The starting design is an antibody Fv modelled against the hydrogenase maturation factor HybG from Gammaproteobacteria, with both of its chains resting on a patch of strands and adjoining loops.

Target sequence: MCIGVPGQVLAVGEDIHQLAQVEVCGVKRDVNIALICEGDTADLVGQWVLVHVGFAMSIIDEAEAQATLAALRQMEYDETVA

Starting design: VH: EVQLVESGGGLVQPGGSLRLSCAASEFTFSYYLNSWVRQAPGKGLEWVSVIRRGGSTLYADSVKGRFTISRDNSKNTLYLQMNSLRAEDTGVYYCARIITIDELYWGQGTLVTVSS VL: DIQMTQSPSSLSASVGDRVTITCQASQDITRFFNWYQQKPGKAPKLLIFDASKLHTGVPSRFSASGSGTDFTFTISSLQPEDIATYYCHQLLTFPWTFGQGTRLEIK

A model of the two together, with the target as the first chain:
Amino acid sequence: MCIGVPGQVLAVGEDIHQLAQVEVCGVKRDVNIALICEGDTADLVGQWVLVHVGFAMSIIDEAEAQATLAALRQMEYDETVA
Amino acid sequence: EVQLVESGGGLVQPGGSLRLSCAASEFTFSYYLNSWVRQAPGKGLEWVSVIRRGGSTLYADSVKGRFTISRDNSKNTLYLQMNSLRAEDTGVYYCARIITIDELYWGQGTLVTVSS
Amino acid sequence: DIQMTQSPSSLSASVGDRVTITCQASQDITRFFNWYQQKPGKAPKLLIFDASKLHTGVPSRFSASGSGTDFTFTISSLQPEDIATYYCHQLLTFPWTFGQGTRLEIK
Repeated sequence: MCIGVPGQVLAVGEDIHQLAQVEVCGVKRDVNIALICEGDTADLVGQWVLVHVGFAMSIIDEAEAQATLAALRQMEYDETVA
Repeated sequence: EVQLVESGGGLVQPGGSLRLSCAASEFTFSYYLNSWVRQAPGKGLEWVSVIRRGGSTLYADSVKGRFTISRDNSKNTLYLQMNSLRAEDTGVYYCARIITIDELYWGQGTLVTVSS
Repeated sequence: DIQMTQSPSSLSASVGDRVTITCQASQDITRFFNWYQQKPGKAPKLLIFDASKLHTGVPSRFSASGSGTDFTFTISSLQPEDIATYYCHQLLTFPWTFGQGTRLEIK
């Protein structure tokens, strides 16, 4: 079971079907938004999404994003110590 | 484990209507993408419709204007209202749920037969 | 709409044989691509996601590769329980489309 990684939507493409540019831990990636696109995609810019296997799986708020990032940092720490 | 159970299939004349239902055993629908996929006898799979978590809907061109996907989150149920049915709509209709792109769940299917 | 073309449409092979199925997309879909297995009378089952990754519980005799427009699915040593129809599926954009299927039988 893979955990989604939070990313912030920077831009949505006009000509590349349902792809968006998402910043994930400082790295820009093209992410498929087909699963979360709700009509006008311009409203996605600035929003947080959970990214898994190249797809945005859900829209989350800032608090959820930060809590998830904190949990992922703790998991990295636990695996390093173990 | 998620179990999806479709119902509402049957025999109907051309021009008739049916309403399909898909009930989930363990989940609320509100967090996931929900879809209908159909399969004509002896043929391949064809995507029919999707309703996204936020409520937006999309339809295959072959059913647009005749079929309506909807959900009732309080009953954890997905629906497909099928109007103006044609013989080419005959097939097994599956509901499918996407929790994550690598966790797709399919129901067992319900048979729709459109024949005089 | 993106067309997915599978080859072959049907295939007979002996237990132990290596089986290869191909799928071609009408445009570049990068890696937004899955393979499914469907046994008679059953719903489809996800085998491969993200073009090449095995879904949980799928035996290691199954593998897949490809990116862009050309995708390959392989069973390294065919087993009797692998009798099924196999479908490719593009997930780049709606309408999501499937290949026409490859029916696999044992000789």

All structures, and all judgments of whether binding improves, worsens or holds, are computed rather than measured. Binder residues carry the prefix H: (heavy chain) or L: (light chain), and target residues have no prefix. Numbering is sequential along each chain.

In the starting pose, CDR-H2 lies along the target loop from A34 to E38. H:R52 hydrogen bonds to the backbone of A34 and C37, while H:G54 and H:S56 bond to E38. H:L33 and L:W96 meet L35, and L:F94 meets A34. CDR-H3 covers H52, V53, F55 and M57. The light chain also reaches V53 and F55, and extends the interface over H17, L19 and N32. This design is the first lead, and each mutant is built on the current lead and compared with it.

Mutant 1, L:F32Y/L:D50K/L:L92M, is predicted to be a far worse binder than the current lead. In the lead, L:F32 sits among L19, N32, G54 and F55, L:D50 lies against V53, and L:L92 touches H17 while its backbone bonds to N32. The mutant cannot be placed reliably, so its contacts are unknown. An added hydroxyl in the enclosed L:32 site or the charge reversal at L:50 could be responsible. The lead is unchanged.

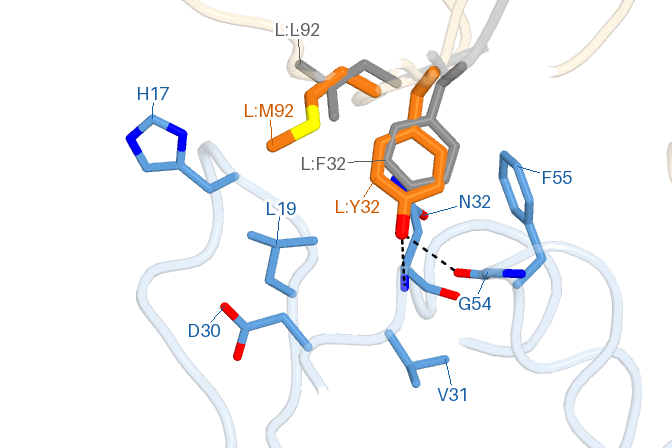
L:F32Y and L:L92M are shown near target H17, L19, N32 and F55, with old side chains in gray, new ones in orange and target residues in blue. Only one of the repeated predictions is pictured each time, with dashes for its possible hydrogen bonds; the text goes by what most predictions agree on, which may be fewer bonds.

In mutant 2, H:L33V/H:G54S/H:S56R/H:E103P sharply lowers predicted affinity. Beforehand, H:L33 contacts L35, H:G54 and H:S56 hydrogen bond to E38, and H:E103 has no steady partner. No dependable pose emerges afterward. Arginine might seem suited to the acidic E38, but larger side chains may crowd this close approach, and the shorter valine or the proline could also contribute. The substitutions are dropped.

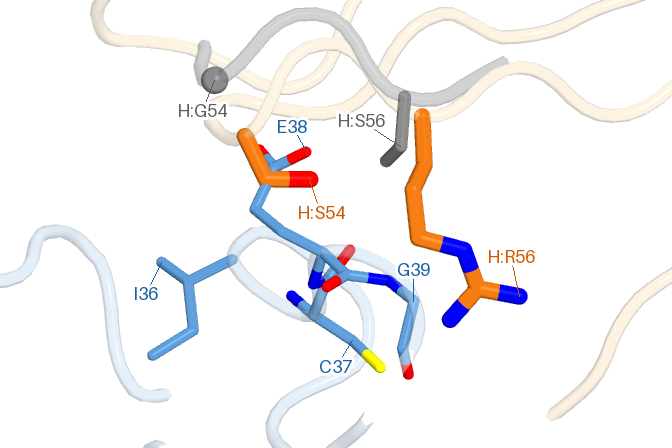
H:S56R and H:G54S are laid onto the lead's pose beside target I36, C37 and E38.

H:I101P, mutant 3, leaves the Fv a stronger binder in the prediction. Proline rests against V53 and F55, as isoleucine did. Elsewhere, H:R52 gains contact with E38, H:S56 loses its bond to the C37 backbone, and L:F94 leaves A34. Because the partners of H:101 stay the same, the contacts do not readily explain the gain. Proline may stiffen CDR-H3 in a suitable shape while still offering a nonpolar surface. This mutant becomes the current lead.

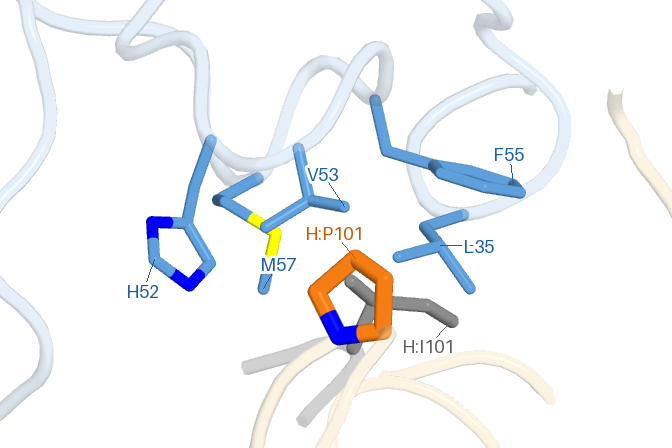
H:I101P is shown with target H52, V53, F55 and M57.

Relative to the current lead, mutant 4, H:P101I/L:F32W/L:T93P, is expected to strongly disfavor complex formation. It removes the proline over V53 and F55, enlarges the ring between L19 and F55, and replaces L:T93, which now lies against Q18. Its pose is too uncertain to give contacts. The reversion probably accounts for part of the loss, and an oversized indole or a constrained CDR-L3 may add to it. The lead is kept.

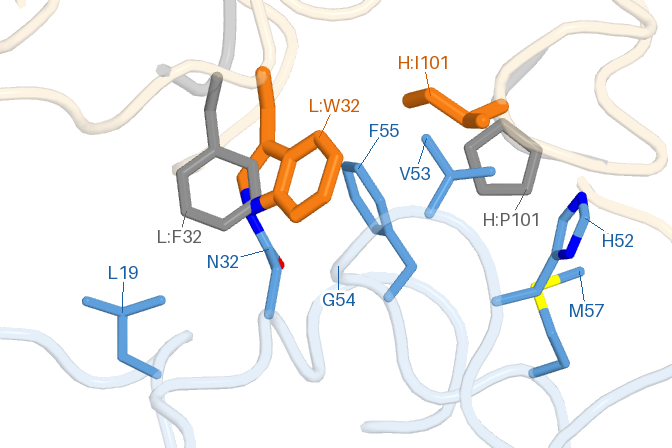
L:F32W and H:P101I are superimposed on the lead's pose near target L19, N32, V53 and F55.

Carrying L:T93S, mutant 5 is predicted to attach to the target about as firmly as the lead. Serine keeps the contact with Q18, which suggests that the methyl group of threonine contributes little there. The lead retains L:T93.

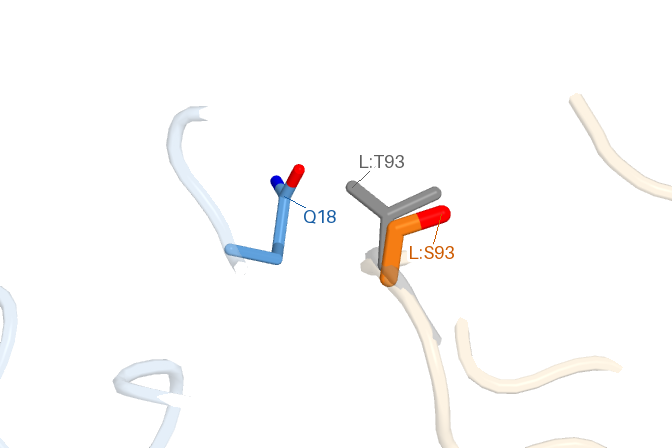
L:T93S is shown next to target Q18.

For mutant 6, H:G55V/L:L91Y/L:T93S, the computed binding verdict is strongly unfavorable. In the lead, H:G55 only grazes E38, the L:L91 backbone bonds to N32, and L:T93 meets Q18. The mutant has no trustworthy placement. Since L:T93S is neutral alone, suspicion falls on the other two substitutions: valine may strain a loop that relies on glycine, and tyrosine may be too large at L:91. None is carried forward.

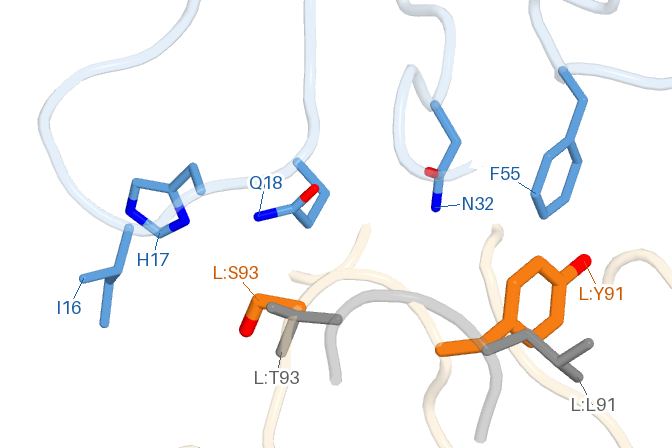
L:T93S and L:L91Y are shown with target H17, Q18, N32 and F55.

Mutant 7, H:S56K/H:P101I/L:L91Y, is modelled as a much poorer binder than the current lead. The substitutions affect the serine bonded to E38, the proline on V53 and F55, and the leucine whose backbone bonds to N32. New contacts cannot be assigned with confidence. Any attraction between lysine and E38 is apparently too little to offset the loss of the serine hydroxyl, the reversion and the added ring taken together. The lead stands.

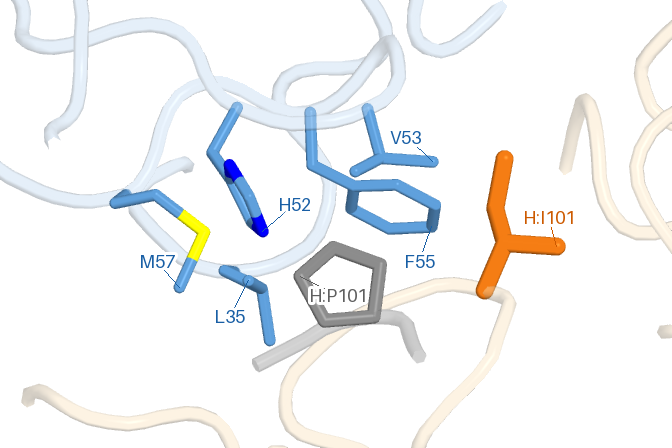
H:P101I is shown beside target H52, V53, F55 and M57.

In mutant 8, H:Y31S/H:R52W/H:T100A/L:T30R raises predicted affinity. H:W52 keeps the arginine's bond to the C37 backbone and its contacts with C37 and E38, and adds packing against I36 and a bond to the A34 backbone. L:R30 forms a salt bridge with D30, where threonine had no steady contact. H:A100 only brushes H52 and M57, against which threonine rested, and H:31 has no steady partner in either form. H:D102 gains packing with H52, L:F94 with A34, and L:W96 with L35. The broad indole and the new charge pair are plausible sources of the gain, although neither is tested alone. All four substitutions pass into the new lead.

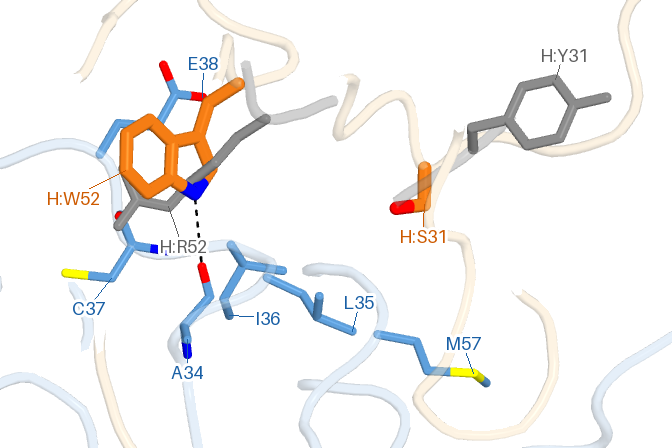
H:R52W and H:Y31S are shown with target A34 to E38 and M57.

H:I99V, mutant 9, leaves the Fv about an equally good binder by computation. Both side chains make only glancing contact with L35 and M57, so removing one methyl group probably changes little at the interface. The lead keeps H:I99.

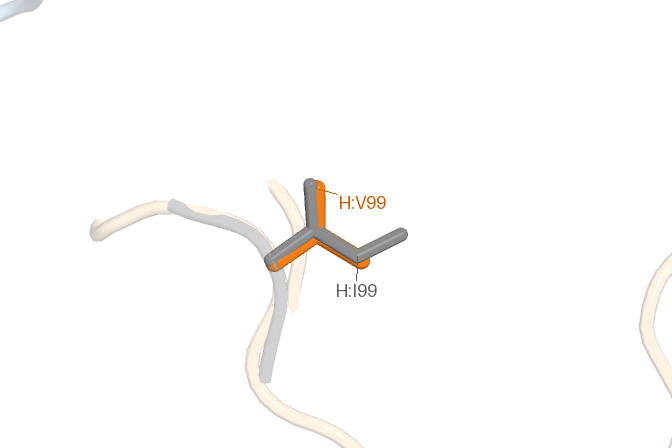
H:I99V is shown with no target residue near enough to be drawn.

Relative to the current lead, mutant 10, H:F29Y/H:S56G/H:P101R, is predicted to disfavor the complex heavily. H:F29 has no steady target contact, whereas H:S56 bonds to E38 and H:P101 covers V53 and F55. The mutant's binding mode is unresolved. Glycine cannot supply the serine's side-chain bond, and arginine would bring a charge to a nonpolar patch, so either could explain the loss. The mutant is set aside.

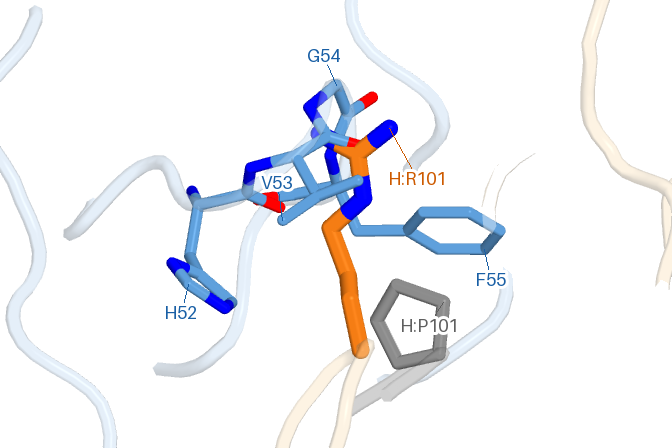
H:P101R is laid onto the lead's pose near target H52, V53, G54 and F55.

Carrying H:F29Y/H:I98V/L:R30Y/L:L91W, mutant 11 is expected to attach far less firmly. L:Y30 touches L19 in place of the salt bridge to D30, and L:W91 reaches F55 but loses the backbone bond to N32. The two heavy-chain positions remain peripheral. H:Y32 gains contacts with L35 and M57, including a bond to the M57 backbone, while H:W52 loses packing with I36, H:D102 with H52, and L:F94 with A34. The new contacts seem a poor exchange for those lost, particularly the two polar anchors. The lead is unchanged.

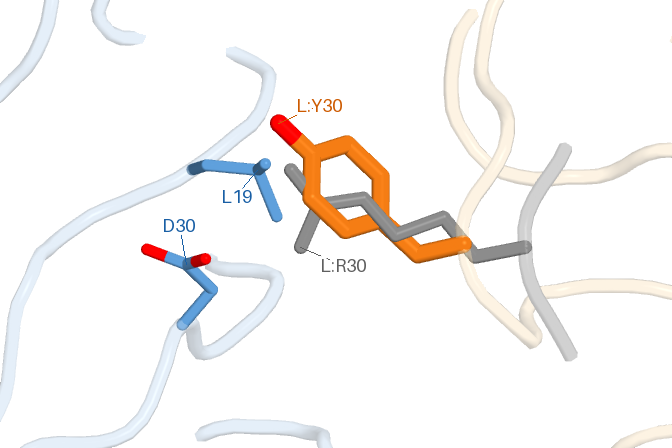
L:R30Y is shown beside target L19 and D30.

For mutant 12, H:L33R/H:W52F/H:R53H/H:P101D, the predicted effect on binding is very unfavorable. In the lead, H:L33 meets L35, H:W52 bonds to the target loop, H:R53 skims E38, and H:P101 meets V53 and F55. No reliable complex is obtained for the mutant. Two charges would face hydrophobic side chains, and phenylalanine lacks the indole's hydrogen bond donor, all of which may be costly. The substitutions are discarded.

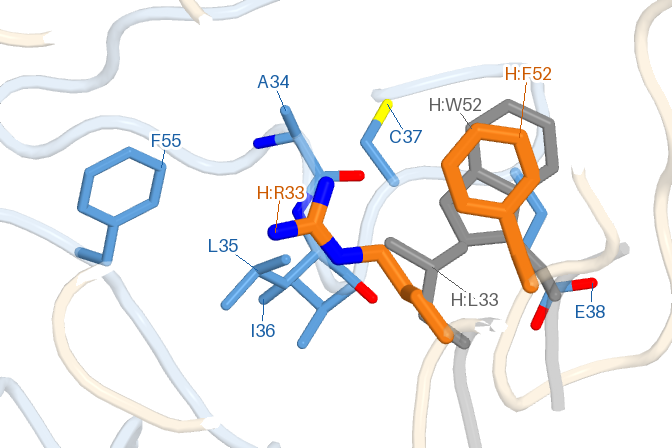
H:W52F and H:L33R are superimposed on the lead's pose with target A34 to E38 and F55.

Mutant 13, H:G54H/H:E103F/L:D50Y/L:W96Y, is computed to bind far worse than the current lead. H:H54 loses the backbone bond to E38, as does the nearby H:S56. L:Y96 gives up the tryptophan's contact with L35, and L:F94 leaves A34. In return, H:F103 settles against C2, L:Y50 covers G54 as well as V53, and L:K53 reaches V53. This added packing apparently cannot make up for a looser hold on the A34 to E38 loop. The lead is kept.

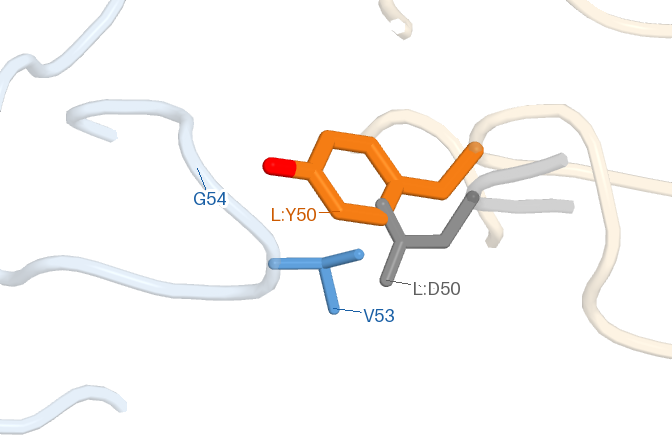
L:D50Y is shown with target V53 and G54.

In mutant 14, H:I99T/H:D102G/L:L91I lowers modelled affinity. Glycine removes both the hydrogen bond and the packing between H:D102 and H52. L:I91 preserves the backbone bond to N32 and adds contact with F55, while H:99 stays marginal. H:W52 also loses I36, H:P101 loses F55, and H:S56 loses its backbone bond to E38. Removal of the aspartate is the likeliest cause, though it is not isolated. The lead stands.

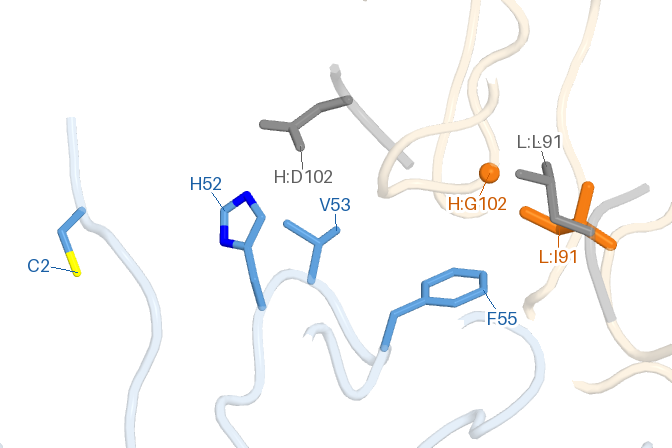
L:L91I and H:D102G are shown near target C2, H52, V53 and F55.

H:R53P/L:F94Q/L:W96F, mutant 15, makes the Fv a stronger predicted binder. H:P53 lies against I36, whereas arginine only skimmed E38. L:F96 contacts A34 in addition to L35, as L:Q94 largely withdraws from A34, and H:I98 closes on L35. The backbone bonds from H:G54 and H:S56 to E38 are lost. A better nonpolar fit around A34, L35 and I36 may outweigh them, but the share of each substitution is unknown. This mutant becomes the current lead.

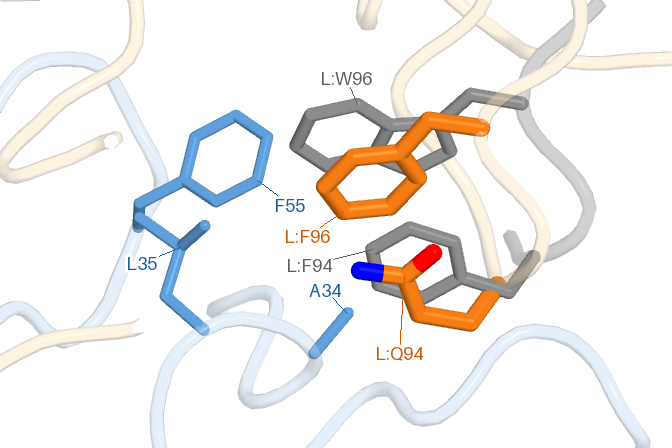
L:W96F and L:F94Q are shown beside target A34, L35 and F55.

Relative to the current lead, mutant 16, L:L92S, is predicted to leave complex formation essentially unaffected. Serine retains the backbone bond to N32 but loses the leucine's contact with H17, and H:L33 no longer rests on L35. The backbone therefore seems to matter more than the side chain at L:92. The substitution is not adopted.

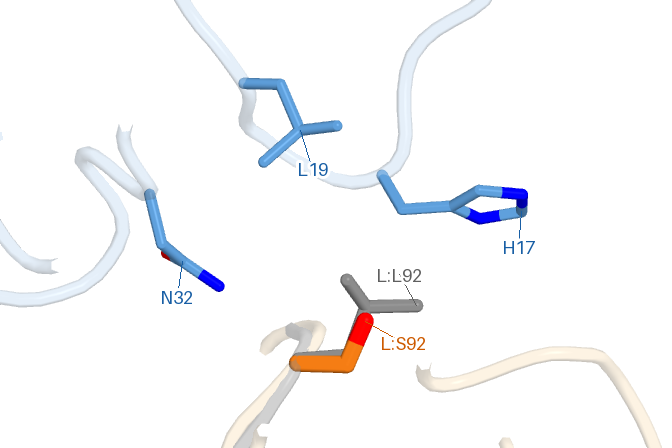
L:L92S is shown with target H17, L19 and N32.

The best design overall is mutant 15, which differs from the start by H:Y31S/H:R52W/H:R53P/H:T100A/H:I101P/L:T30R/L:F94Q/L:W96F. It is predicted to bind far better than the starting design, and its interface is modelled with moderate confidence.

Final design: VH: EVQLVESGGGLVQPGGSLRLSCAASEFTFSSYLNSWVRQAPGKGLEWVSVIWPGGSTLYADSVKGRFTISRDNSKNTLYLQMNSLRAEDTGVYYCARIIAPDELYWGQGTLVTVSS VL: DIQMTQSPSSLSASVGDRVTITCQASQDIRRFFNWYQQKPGKAPKLLIFDASKLHTGVPSRFSASGSGTDFTFTISSLQPEDIATYYCHQLLTQPFTFGQGTRLEIK

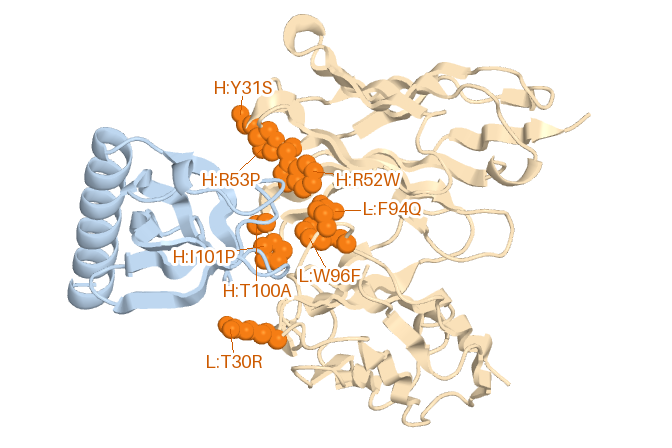
The final complex is shown with the target in pale blue, the binder in pale orange and the side chains that differ from the start as orange spheres.

Taken together, the predictions favor close nonpolar cover of two areas of HybG. On the A34 to E38 loop, this comes from a tryptophan at H:52 that also bonds to the target backbone, a proline at H:53 against I36, and H:L33, H:I98 and L:F96 around L35. On V53 and F55, they favor proline at H:101, the only substitution shown to improve predicted binding alone, alongside L:F32, L:F49 and an aliphatic residue at L:91. The favored polar partners are an arginine at L:30 for D30, an aspartate at H:102 for H52, a serine at H:56 for E38, and the backbones of L:91 and L:92 for N32. Smaller side chains are tolerated individually at H:99, L:92 and L:93.

The predictions disfavor mutants that put charges at H:33 or H:101, larger rings at L:32, or aromatics at L:91, and those that replace H:G54, H:S56 or H:D102. These cautions rest on combined substitutions and are less certain for any one position, but they suggest preserving the close fit and the polar side-chain partners before adding bulk.